The starting design was a 118-residue nanobody (VHH) set against TsaB from Mycoplasmatota, the dimerization subunit of the tRNA (adenosine(37)-N6)-threonylcarbamoyltransferase complex. The structures are computed, and every effect on binding described here comes from a calculated assessment of the interface, with no experiment behind it.

Target sequence, possibly a single domain of the protein: MRKLCLFIDTCLDKINLAIFDNEKEELYNYTSIEINKNLVDIVVERIDDFLKQSKVKKKAIKKLYITVGPGSFSGVRVGTNIAKTWKTVDPSVEVYTISTLKIQVPYGDGISCLDAKSNKQFVSIYRGNVGNIKIVDHEEYENMCKKNTDLSLFKNFANVDIFENLINNISNFELTEIEDIKPIYLKDPL

Starting nanobody sequence: QVQLVESGGGLVQAGGSLRLSCVVSGSISDIAAMGWYRQAPGKQRELVAAIFRKGRTYYVDSVKGRFTISKDNAKKTVYLQMNSLKPEDTADYFCNLEEKGPPYRSVWGQGTQVTVSS

Co-folded model of the target and the binder:
């Protein structure tokens, strides 16, 4: 029986889904779905459609890989709630989590940045796979870049592919117990 | 302790080729991946290519089809074959090693200069 992993990202501007093999590091299928209506109303149907089109039964999915934010306020909640519900119904399922800022980095060290509301940015500096997520304004972001010219910049998933980055970051996801599956909120989620 | 030493840089005309080498020495427990970065004066360092433990490779778009990363485990060496070089490829090239954690550790070489003249 083939052991399949399902990747779910609802934290960004699209619903990003993939089916892959985490041991062979092979991407079997993927899709990006526009969020043109209420995310809560469409997400479950879109996941079910994706599994059906991929000829994969829901019960065959034993490993969920999800992003937990930062990102859109509703998006971070939807993704974590789907994973919690899935694990509650099928306790044999393992949930692996990663931040959106970490998955944006395809390899190694870097400064990872995502636009936030009110002209601010979510930022993390990664050195040795360790980061600390902050909300900063434009001036502070520029200063961080100037102080860290030895680090590559990754912003708003420009020139990177989230599905390629998923495969490159498999080992950087964390196995997460159900009580710890939580959205990444900063002090004032906007 | 682990050291990375790059070599193979130099001056080359546009359209030419260079092969960079990065030799790993010292005691290391578990390598997750190795990569090449480059940095031009006054610019941010940028990732160029990476090779993972199982041989899978990654390339930034600007070098896809022109550059090839490879490794020789017996020689503890990672290579960057650079073809169809352009003046914008001029930079210091740095080798990087990511140790599989915990603890996660990143090790850098000293760099080798590549200059591409028009």
């Amino acid at each position: 029986m083939r052991k399949l992993c399902l990747f779910i990202d609802t934290c960004l501007d699209k619903i990003n889904l993939a089916i892959f093999d985490n041991e062979k590091e092979e991407l079997y299928n993927y899709t990006s779905i526009e969020i043109n209506k209420n995310l809560v109303d469409i997400v479950v149907e879109r996941i079910d459609d994706f599994l059906k089109q991929s000829k994969v039964k829901k019960k065959a999915i034993k490993k969920l890989y999800i992003t937990v934010g930062p990102g859109s306020f509703s998006g971070v909640r939807v993704g974590t709630n789907i994973a919690k519900t899935w694990k509650t119904v099928d306790p044999s399922v393992e949930v692996y989590t990663i931040s959106t800022l970490k998955i944006q980095v395809p390899y190694g060290d870097g400064i990872s940045c995502l636009d936030a509301k009110s002209n601010k940015q979510f930022v993390s500096i990664y050195r040795g796979n360790v980061g600390n997520i902050k909300i900063v304004d434009h001036e502070e972001y520029e200063n961080m870049c100037k102080k860290n010219t030895d680090l590559s910049l990754f912003k708003n998933f420009a020139n990177v592919d989230i599905f390629e980055n998923l495969i490159n970051n498999i080992s950087n996801f964390e196995l997460t117990e159900i009580e710890d599956i939580k959205p990444i909120y900063l002090k004032d989620p906007l | 302790q682990v050291q990375l030493v790059e070599s193979g840089g130099g001056l080359v005309q546009a359209g030419g080729s260079l092969r960079l080498s990065c030799v790993v020495s010292g005691s290391i427990s578990d390598i997750a991946a190795m990569g090449w970065y480059r940095q031009a004066p006054g610019k941010q360092r940028e990732l160029v290519a990476a090779i993972f433990r199982k041989g899978r490779t990654y390339y930034v778009d600007s070098v896809k089809g022109r550059f090839t990363i490879s490794k020789d485990n017996a020689k503890k060496t990672v290579y960057l074959q650079m073809n169809s070089l352009k003046p914008e490829d001029t930079a210091d090239y740095f080798c990087n090693l990511e140790e599989k954690g915990p603890p996660y550790r990143s090790v850098w070489g000293q760099g080798t200069q590549v200059t591409v003249s028009s």

Residues are numbered sequentially along each chain, without an antibody numbering scheme.

The nanobody sat side-on, using its framework as well as its CDR loops. The target's Tyr107, in a loop running from Pro106 to Asp109, lay among the binder's Ala33, Tyr37, Leu47, Ala50, Phe52, Asn96 and Glu98. On one side, framework residues Gln39, Gln44 and Arg45 hydrogen-bonded to the target's backbone between Cys145 and Ser152. On the other, CDR2 met the target's Glu23 and Glu25 and the helix bearing Glu164, Ile167 and Asn168. In CDR3, Glu98 and Ser106 lay beside the target's Asp109.

Each variant was made from the baseline, meaning the best design up to that point, and compared with it.

## Variant 1: positions 50 and 56

With A50V+R56H, predicted affinity decreased sharply. In the baseline, the binder's Ala50 lay against the target's Tyr107. Its neighbour in CDR2, Arg56, formed a salt bridge with the target's Glu25 and both packed against and hydrogen-bonded to Ile167 and Asn168.

The variant could not be placed reliably, so its new contacts are unknown. Valine might have crowded Tyr107, and histidine lacks arginine's reach and dependable charge, but the two effects could not be separated. Both edits were dropped.

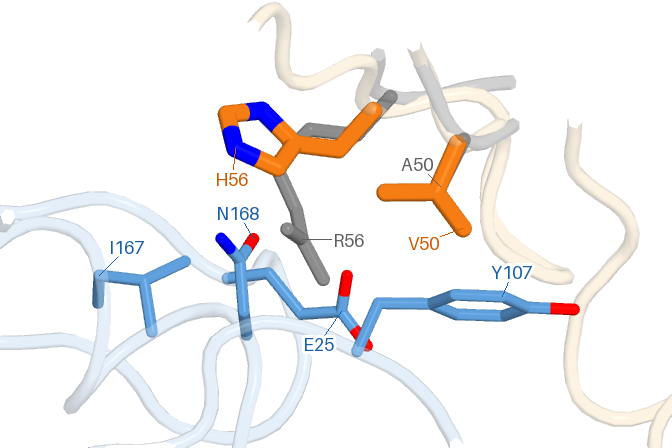
R56H and A50V laid onto the earlier pose near the target's Glu25, Tyr107, Ile167 and Asn168, with old side chains gray, new ones orange and target residues blue. These views use one predicted model apiece and draw its polar contacts as dashes; the description keeps to bonds found in a majority of the models.

## Variant 2: position 104

Y104W was expected to be a stronger binder. Tyr104, in the binder's CDR3, had only grazed the target's Gly128, whereas tryptophan rested against both Gly128 and Asn129. Glycine leaves the backbone exposed, and the broader indole ring probably covered this loop more fully. The variant became the baseline.

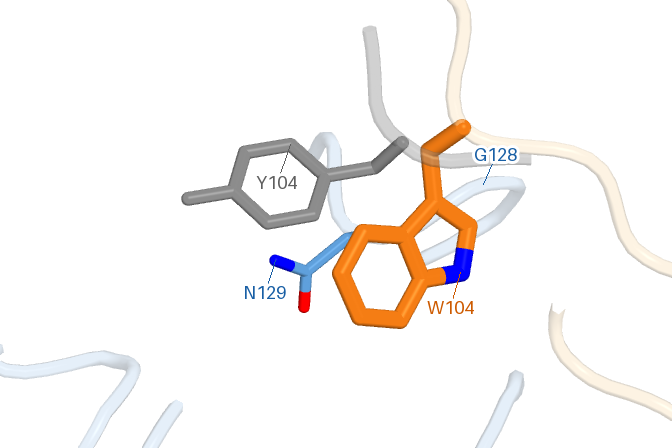
Y104W beside the target's Gly128 and Asn129.

## Variant 3: positions 52 and 57

The modelled interface deteriorated greatly with F52L+T57I. The binder's Phe52 had spanned the target's Tyr107 and Asn168, but leucine reached only Tyr107. Thr57 had brushed the target's Glu164, and isoleucine found no consistent partner.

Elsewhere, the binder's Lys54 lost its hydrogen bond to the target's Glu23 backbone, Arg56 lost its salt bridge with Glu25, and Gln44 came away from Leu153. This pattern suggests that CDR2 had shifted, although either edit could have been responsible. Neither was kept.

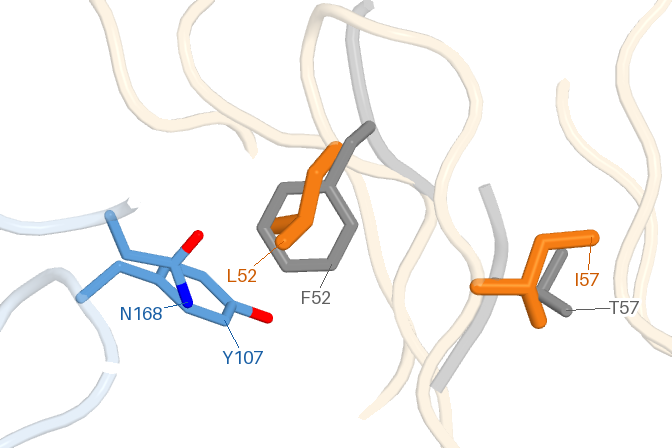
F52L and T57I near the target's Tyr107 and Asn168, with the old binder laid onto the new pose.

## Variant 4: position 56

R56Q was far inferior by the score, and no dependable pose emerged. This edit tested the binder's Arg56 alone. Glutamine can still donate hydrogen bonds, but it is shorter and neutral. It probably could not replace a side chain that lay along the target's Ile167 and Asn168 while offering a positive charge to Glu25. Arginine stayed.

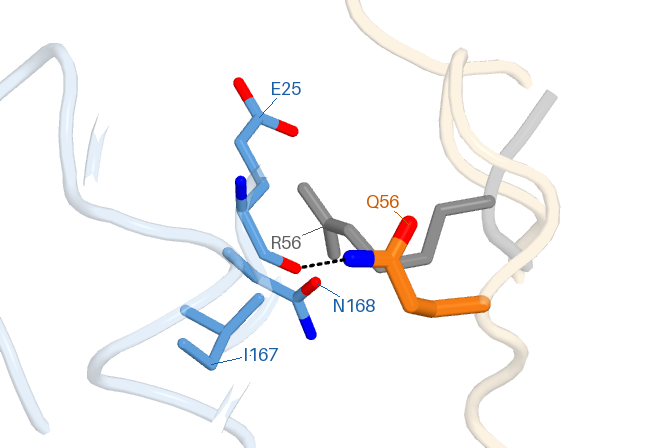
R56Q with the target's Glu25, Ile167 and Asn168.

## Variant 5: positions 34 and 106

Computed binding went down steeply for M34D+S106T. Direct contacts hardly changed: the binder's residue 34 only skimmed the target's Tyr107 before and after, as residue 106 did Asp109. The binder's Ala33 gained a backbone hydrogen bond to Tyr107, while Tyr58 lost its packing on the target's Glu164 and Glu98 its packing on Gly108.

These shifts hardly explain so large a drop. Met34 normally points into a nanobody's core, where aspartate might destabilize the fold, but that edit was not tested alone. The pair was discarded.

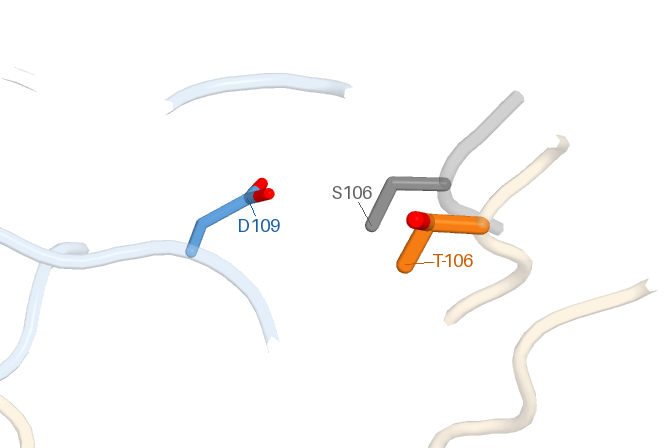
S106T next to the target's Asp109.

## Variant 6: positions 98 and 105

E98Q+R105L increased predicted affinity. The binder's Glu98 had packed against the target's Tyr107 and Gly108, which put its negative charge close to that of Asp109. Glutamine preserved the packing and hydrogen-bonded to Asp109. Arg105 had no regular target partner, and leucine made only slight contact with the target's Gly128.

The binder's Tyr37 also gained hydrogen bonds to the backbone of Tyr107 and Asp109, and Trp108 gained one to Asp109, although Trp104 no longer packed on Gly128. Replacing a repulsion with a hydrogen bond is a plausible explanation, but a contribution from Leu105 cannot be excluded. Both edits entered the baseline.

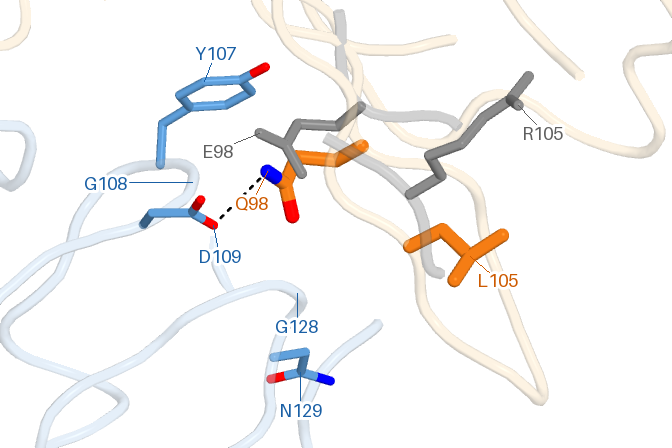
E98Q and R105L with the target's Tyr107, Gly108, Asp109, Gly128 and Asn129.

## Variant 7: positions 56 and 106

R56K+S106H was expected to be a much weaker binder. In this baseline, the binder's Arg56 lay on the target's Ile167 and hydrogen-bonded to Asn168, while Ser106 hydrogen-bonded to Asp109. The variant had no trustworthy pose to compare with these.

Lysine retained the charge, so arginine's flat, hydrogen-bonding guanidinium group may have mattered in its own right. The bulkier histidine at 106 could equally have caused the drop. Neither edit was carried forward.

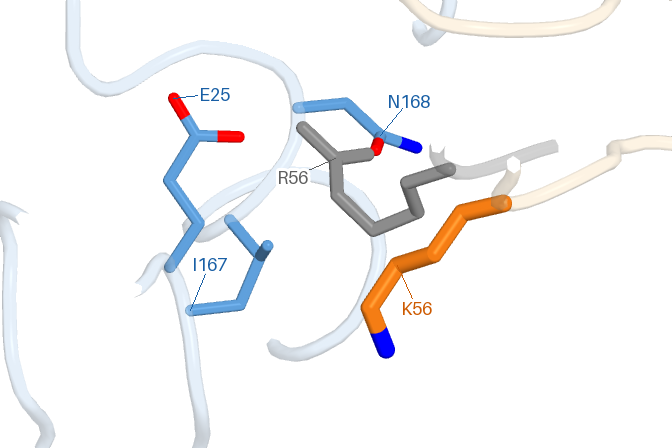
R56K near the target's Glu25, Ile167 and Asn168.

## Variant 8: position 106

S106R brought a large decrease in predicted affinity. In place of serine's hydrogen bond, the binder's new arginine formed a salt bridge with the target's Asp109, packed against Gly128 and hydrogen-bonded to Asn129.

However, the binder's Tyr37 lost its hydrogen bonds to the Tyr107 and Asp109 backbone, and Arg45 lost its backbone pairing with the target's Ser152. Fitting the long side chain apparently disturbed the framework's seating, at a cost greater than the local gain. Serine was retained.

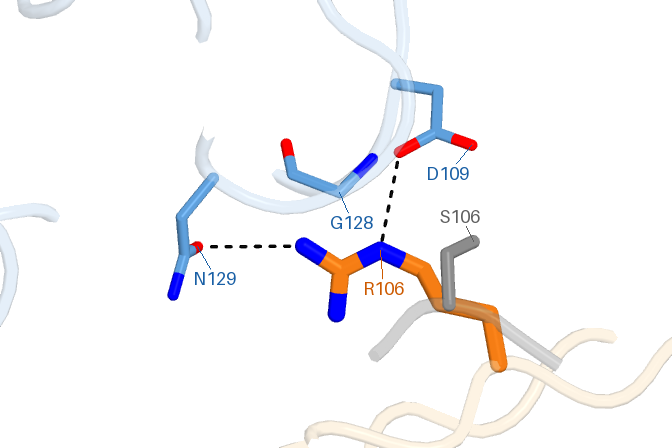
S106R among the target's Asp109, Gly128 and Asn129.

## Variant 9: positions 50 and 97

For A50E+L97A, the modelled interface deteriorated severely, leaving no reliable pose. The binder's Ala50 had packed against the target's Tyr107, which Leu97 only just reached. Glutamate would bring bulk and charge into the pocket around that ring, while alanine at 97 might weaken the support for CDR3. Either could account for the result, and both were rejected.

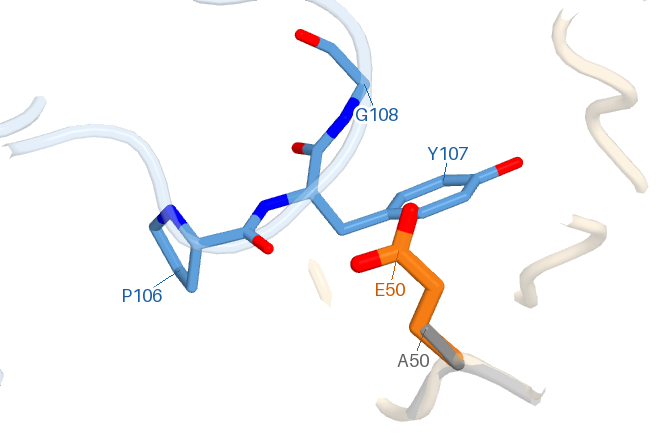
A50E laid onto the earlier pose beside the target's Pro106, Tyr107 and Gly108.

## Variant 10: position 106

Computed binding was essentially unchanged by S106N. The binder's asparagine kept the hydrogen bond to the target's Asp109 and added packing on Gly128. The binder's Lys100 gained a hydrogen bond to the target's Ser171 backbone, while Trp108 lost its bond to Asp109. These changes seem to have balanced, suggesting room here for a compact, neutral hydrogen-bond donor. The baseline kept Ser106.

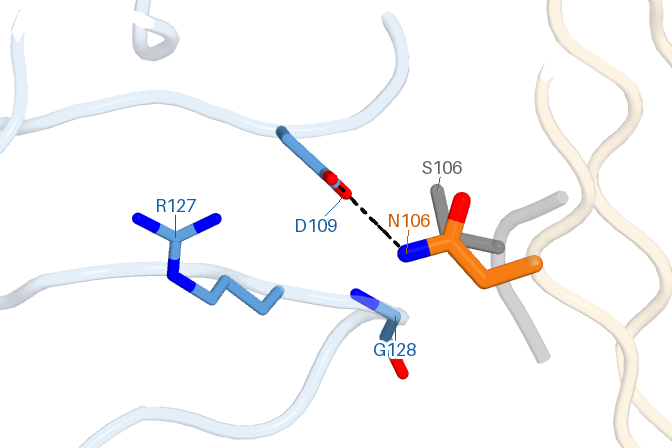
S106N with the target's Asp109, Arg127 and Gly128.

## Variant 11: position 30

D30N left predicted affinity about where it was. Neither side chain at this CDR1 position made lasting contact with the target, and the loss of the binder's Trp104 packing on the target's Asn129 had no evident cost. Removing a negative charge away from the interface apparently offered nothing, and the edit was not adopted.

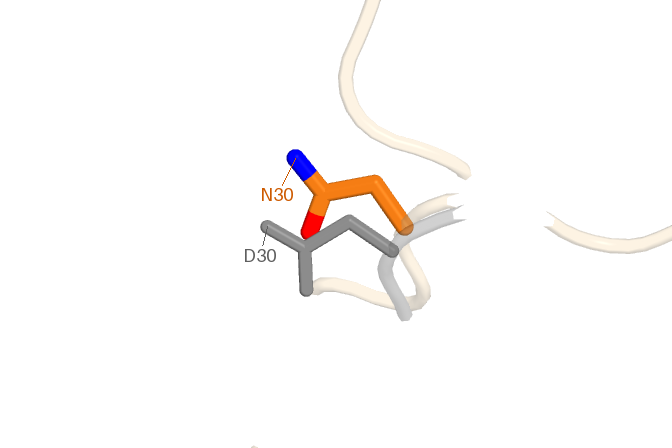
D30N, with no target residue close enough to be drawn.

## Variant 12: positions 98 and 104

Q98E+W104Y was inferior by the score. It restored two starting residues while leaving Leu105 in place. The binder's Glu98 still packed on the target's Tyr107 and Gly108, but like charges again replaced the hydrogen bond to Asp109. Tyr104 lay on the target's Gly128, whereas tryptophan had lain on Asn129.

The binder's Tyr37 lost its bonds to the Tyr107 and Asp109 backbone, and Ser106 lost its bond to Asp109, although Ala33 gained a backbone bond to Tyr107. Because Tyr37's bonds had arrived with Gln98 and now left with it, a neutral residue at 98 probably helped the target loop settle. The drop itself belonged to both edits together, and the baseline stood.

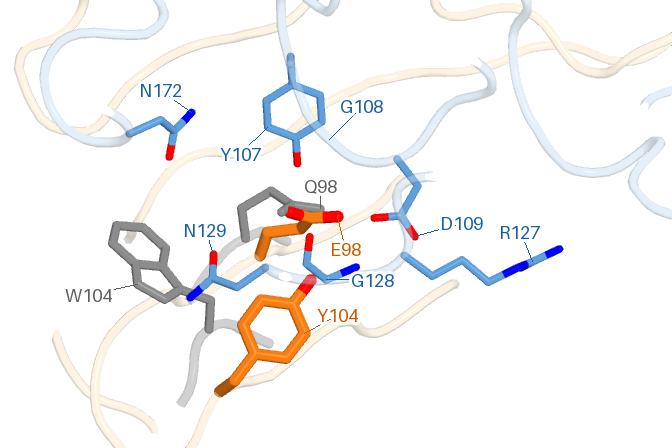
Q98E and W104Y with the target's Tyr107, Gly108, Asp109, Arg127, Gly128, Asn129 and Asn172.

## Variant 13: position 97

With L97D, computed binding fell a long way, and the complex could not be modelled with confidence. The binder's Leu97 had made only marginal contact with the target's Tyr107, so lost contact is an unlikely explanation. More probably, leucine braced the base of CDR3 between Asn96 and Gln98, both of which engaged that tyrosine. This would also fit the earlier pair containing L97A. Leucine remained.

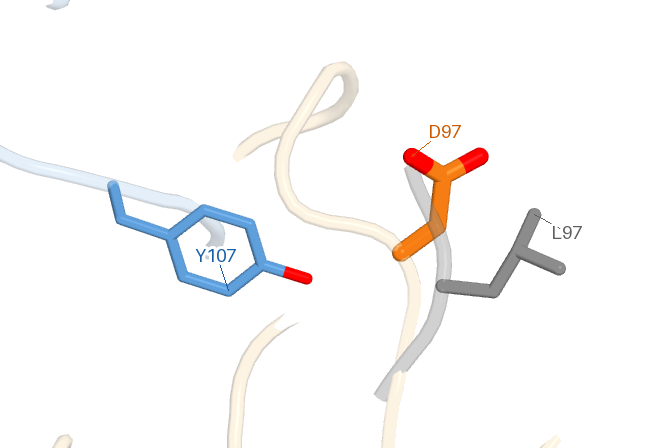
L97D laid onto the earlier pose near the target's Tyr107.

## Variant 14: positions 32 and 33

The modelled interface improved with A32V+A33G. In the binder's CDR1, Ala32 had no stable target contact, and valine just reached the target's Ser171. Ala33 had packed against the target's Tyr107, while glycine hydrogen-bonded to it through the backbone. The binder's Trp104 also regained its packing on the target's Gly128.

Removing the methyl group may have let the backbone approach Tyr107 more comfortably. Alanine had formed such a bond in some other variants, however, and valine's share is unknown. Both edits joined the baseline.

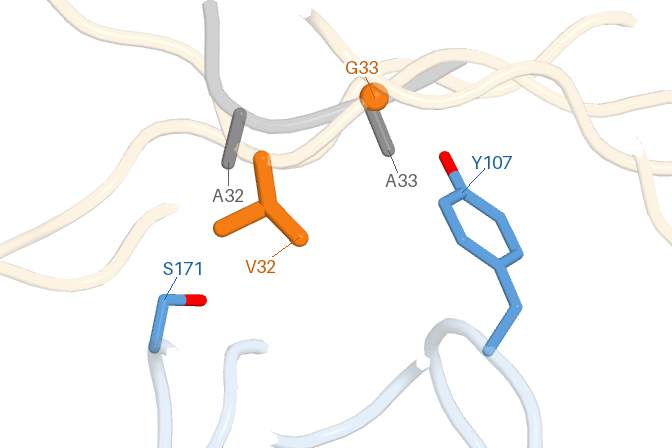
A33G and A32V beside the target's Tyr107 and Ser171.

## Variant 15: positions 50 and 52

Predicted affinity decreased greatly with A50W+F52M. The binder's Trp50 still packed against the target's Tyr107, Met52 reached both Tyr107 and Asn168 as phenylalanine had, and Tyr58 gained contact with Tyr107.

Yet the binder's Gly33 and Gly35 lost their backbone hydrogen bonds to that tyrosine, and Tyr37 lost its packing on it. The large indole may have pushed Tyr107 out of its seat, though methionine could have contributed. Neither edit was kept.

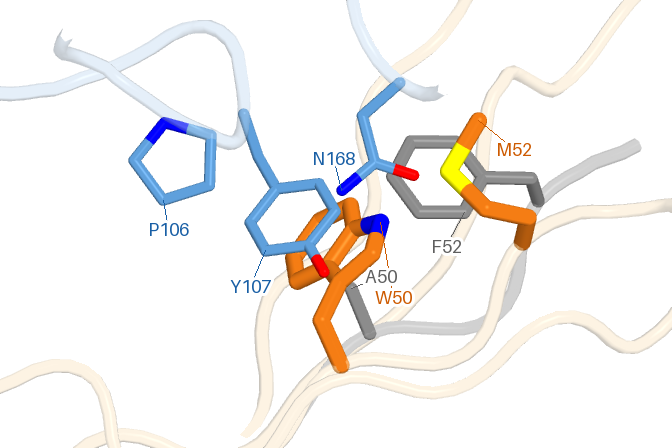
F52M and A50W with the target's Pro106, Tyr107 and Asn168.

## Variant 16: position 58

Y58W was expected to bind about as well as the baseline. Tryptophan at this CDR2 position covered the target's Pro106 and Glu164, just as tyrosine had. The binder's Gln98 gained a backbone hydrogen bond to the target's Tyr107, while Tyr37 lost its bond to that residue's backbone. Either aromatic ring seemed adequate, and Tyr58 stayed.

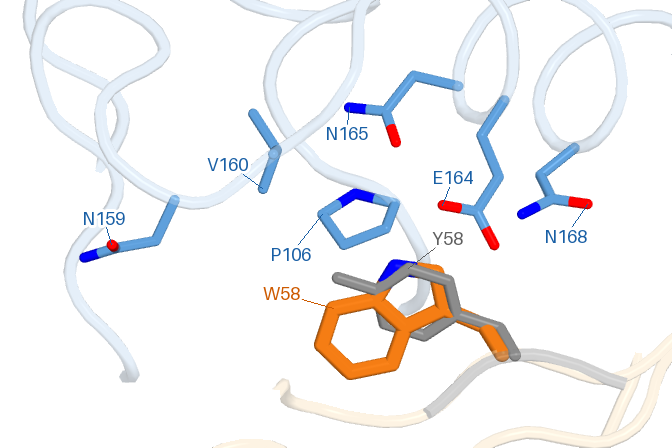
Y58W near the target's Pro106, Asn159, Val160, Glu164, Asn165 and Asn168.

## Variant 17: position 32

V32I made no appreciable difference to computed binding. The binder's valine had lightly touched the target's Ser171, and isoleucine touched Asn172 just as lightly. At the rim of the interface, the extra carbon probably buried too little surface to matter. Valine was retained.

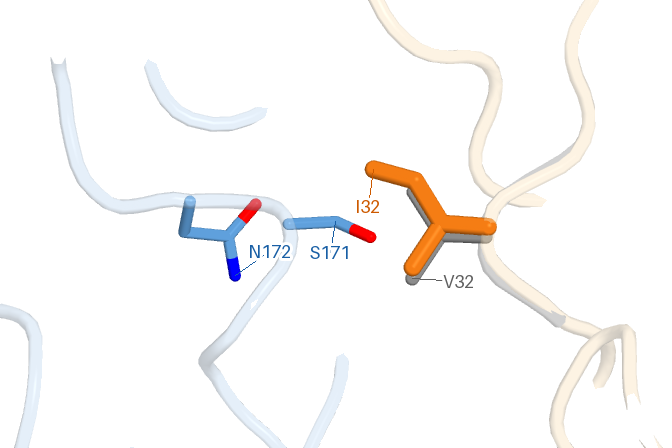
V32I beside the target's Ser171 and Asn172.

## The resulting design and what the predictions favor

The best design was variant 14, which carried A32V+A33G+E98Q+Y104W+R105L relative to the start. It was expected to be a much stronger binder than the starting nanobody, and its interface was modelled with confidence.

Final nanobody sequence: QVQLVESGGGLVQAGGSLRLSCVVSGSISDIVGMGWYRQAPGKQRELVAAIFRKGRTYYVDSVKGRFTISKDNAKKTVYLQMNSLKPEDTADYFCNLQEKGPPWLSVWGQGTQVTVSS

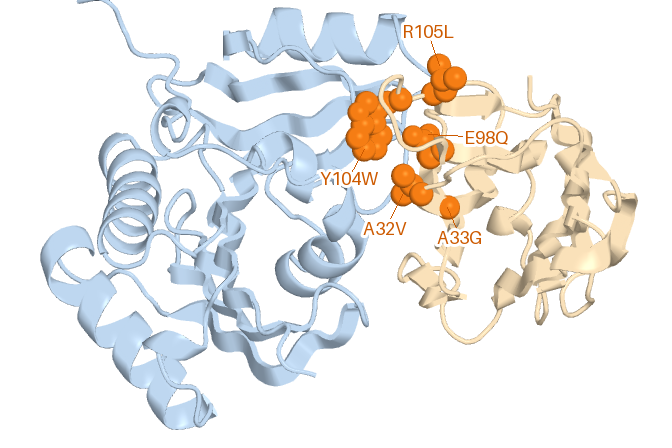
The whole final complex, with the target pale blue, the binder pale orange and the side chains that differ from the start as orange spheres.

The predictions favor a close-fitting pocket for the target's Tyr107. The binder's Gly33, Gly35 and Asn96 supplied hydrogen bonds, while Tyr37, Leu47, Ala50, Phe52 and Gln98 formed the walls. A small residue at 50 and phenylalanine at 52 are the safest choices, although replacements at both were tested only in pairs.

Around the target's Asp109, the predictions favor neutral hydrogen-bond donors on the binder: glutamine at 98, serine or asparagine at 106, and the framework's Tyr37 and Trp108. They also favor tryptophan at 104, over the target's Gly128 and Asn129, and either tyrosine or tryptophan at 58, over Pro106 and Glu164. Arginine is preferred at binder position 56, even though only its packing on the target's Ile167 remained in the final model. The binder's Gln39, Gln44 and Arg45 held the target's backbone from Cys145 to Ser152 and were never edited, whereas peripheral positions 30 and 32 tolerated conservative changes.

The predictions argue against an acid at binder position 98, a long arginine at 106, and aspartate in place of the hydrophobic Leu97 or, less certainly, Met34. Above all, they disfavor new side-chain contacts that come at the expense of the backbone hydrogen bonds around the target's Tyr107.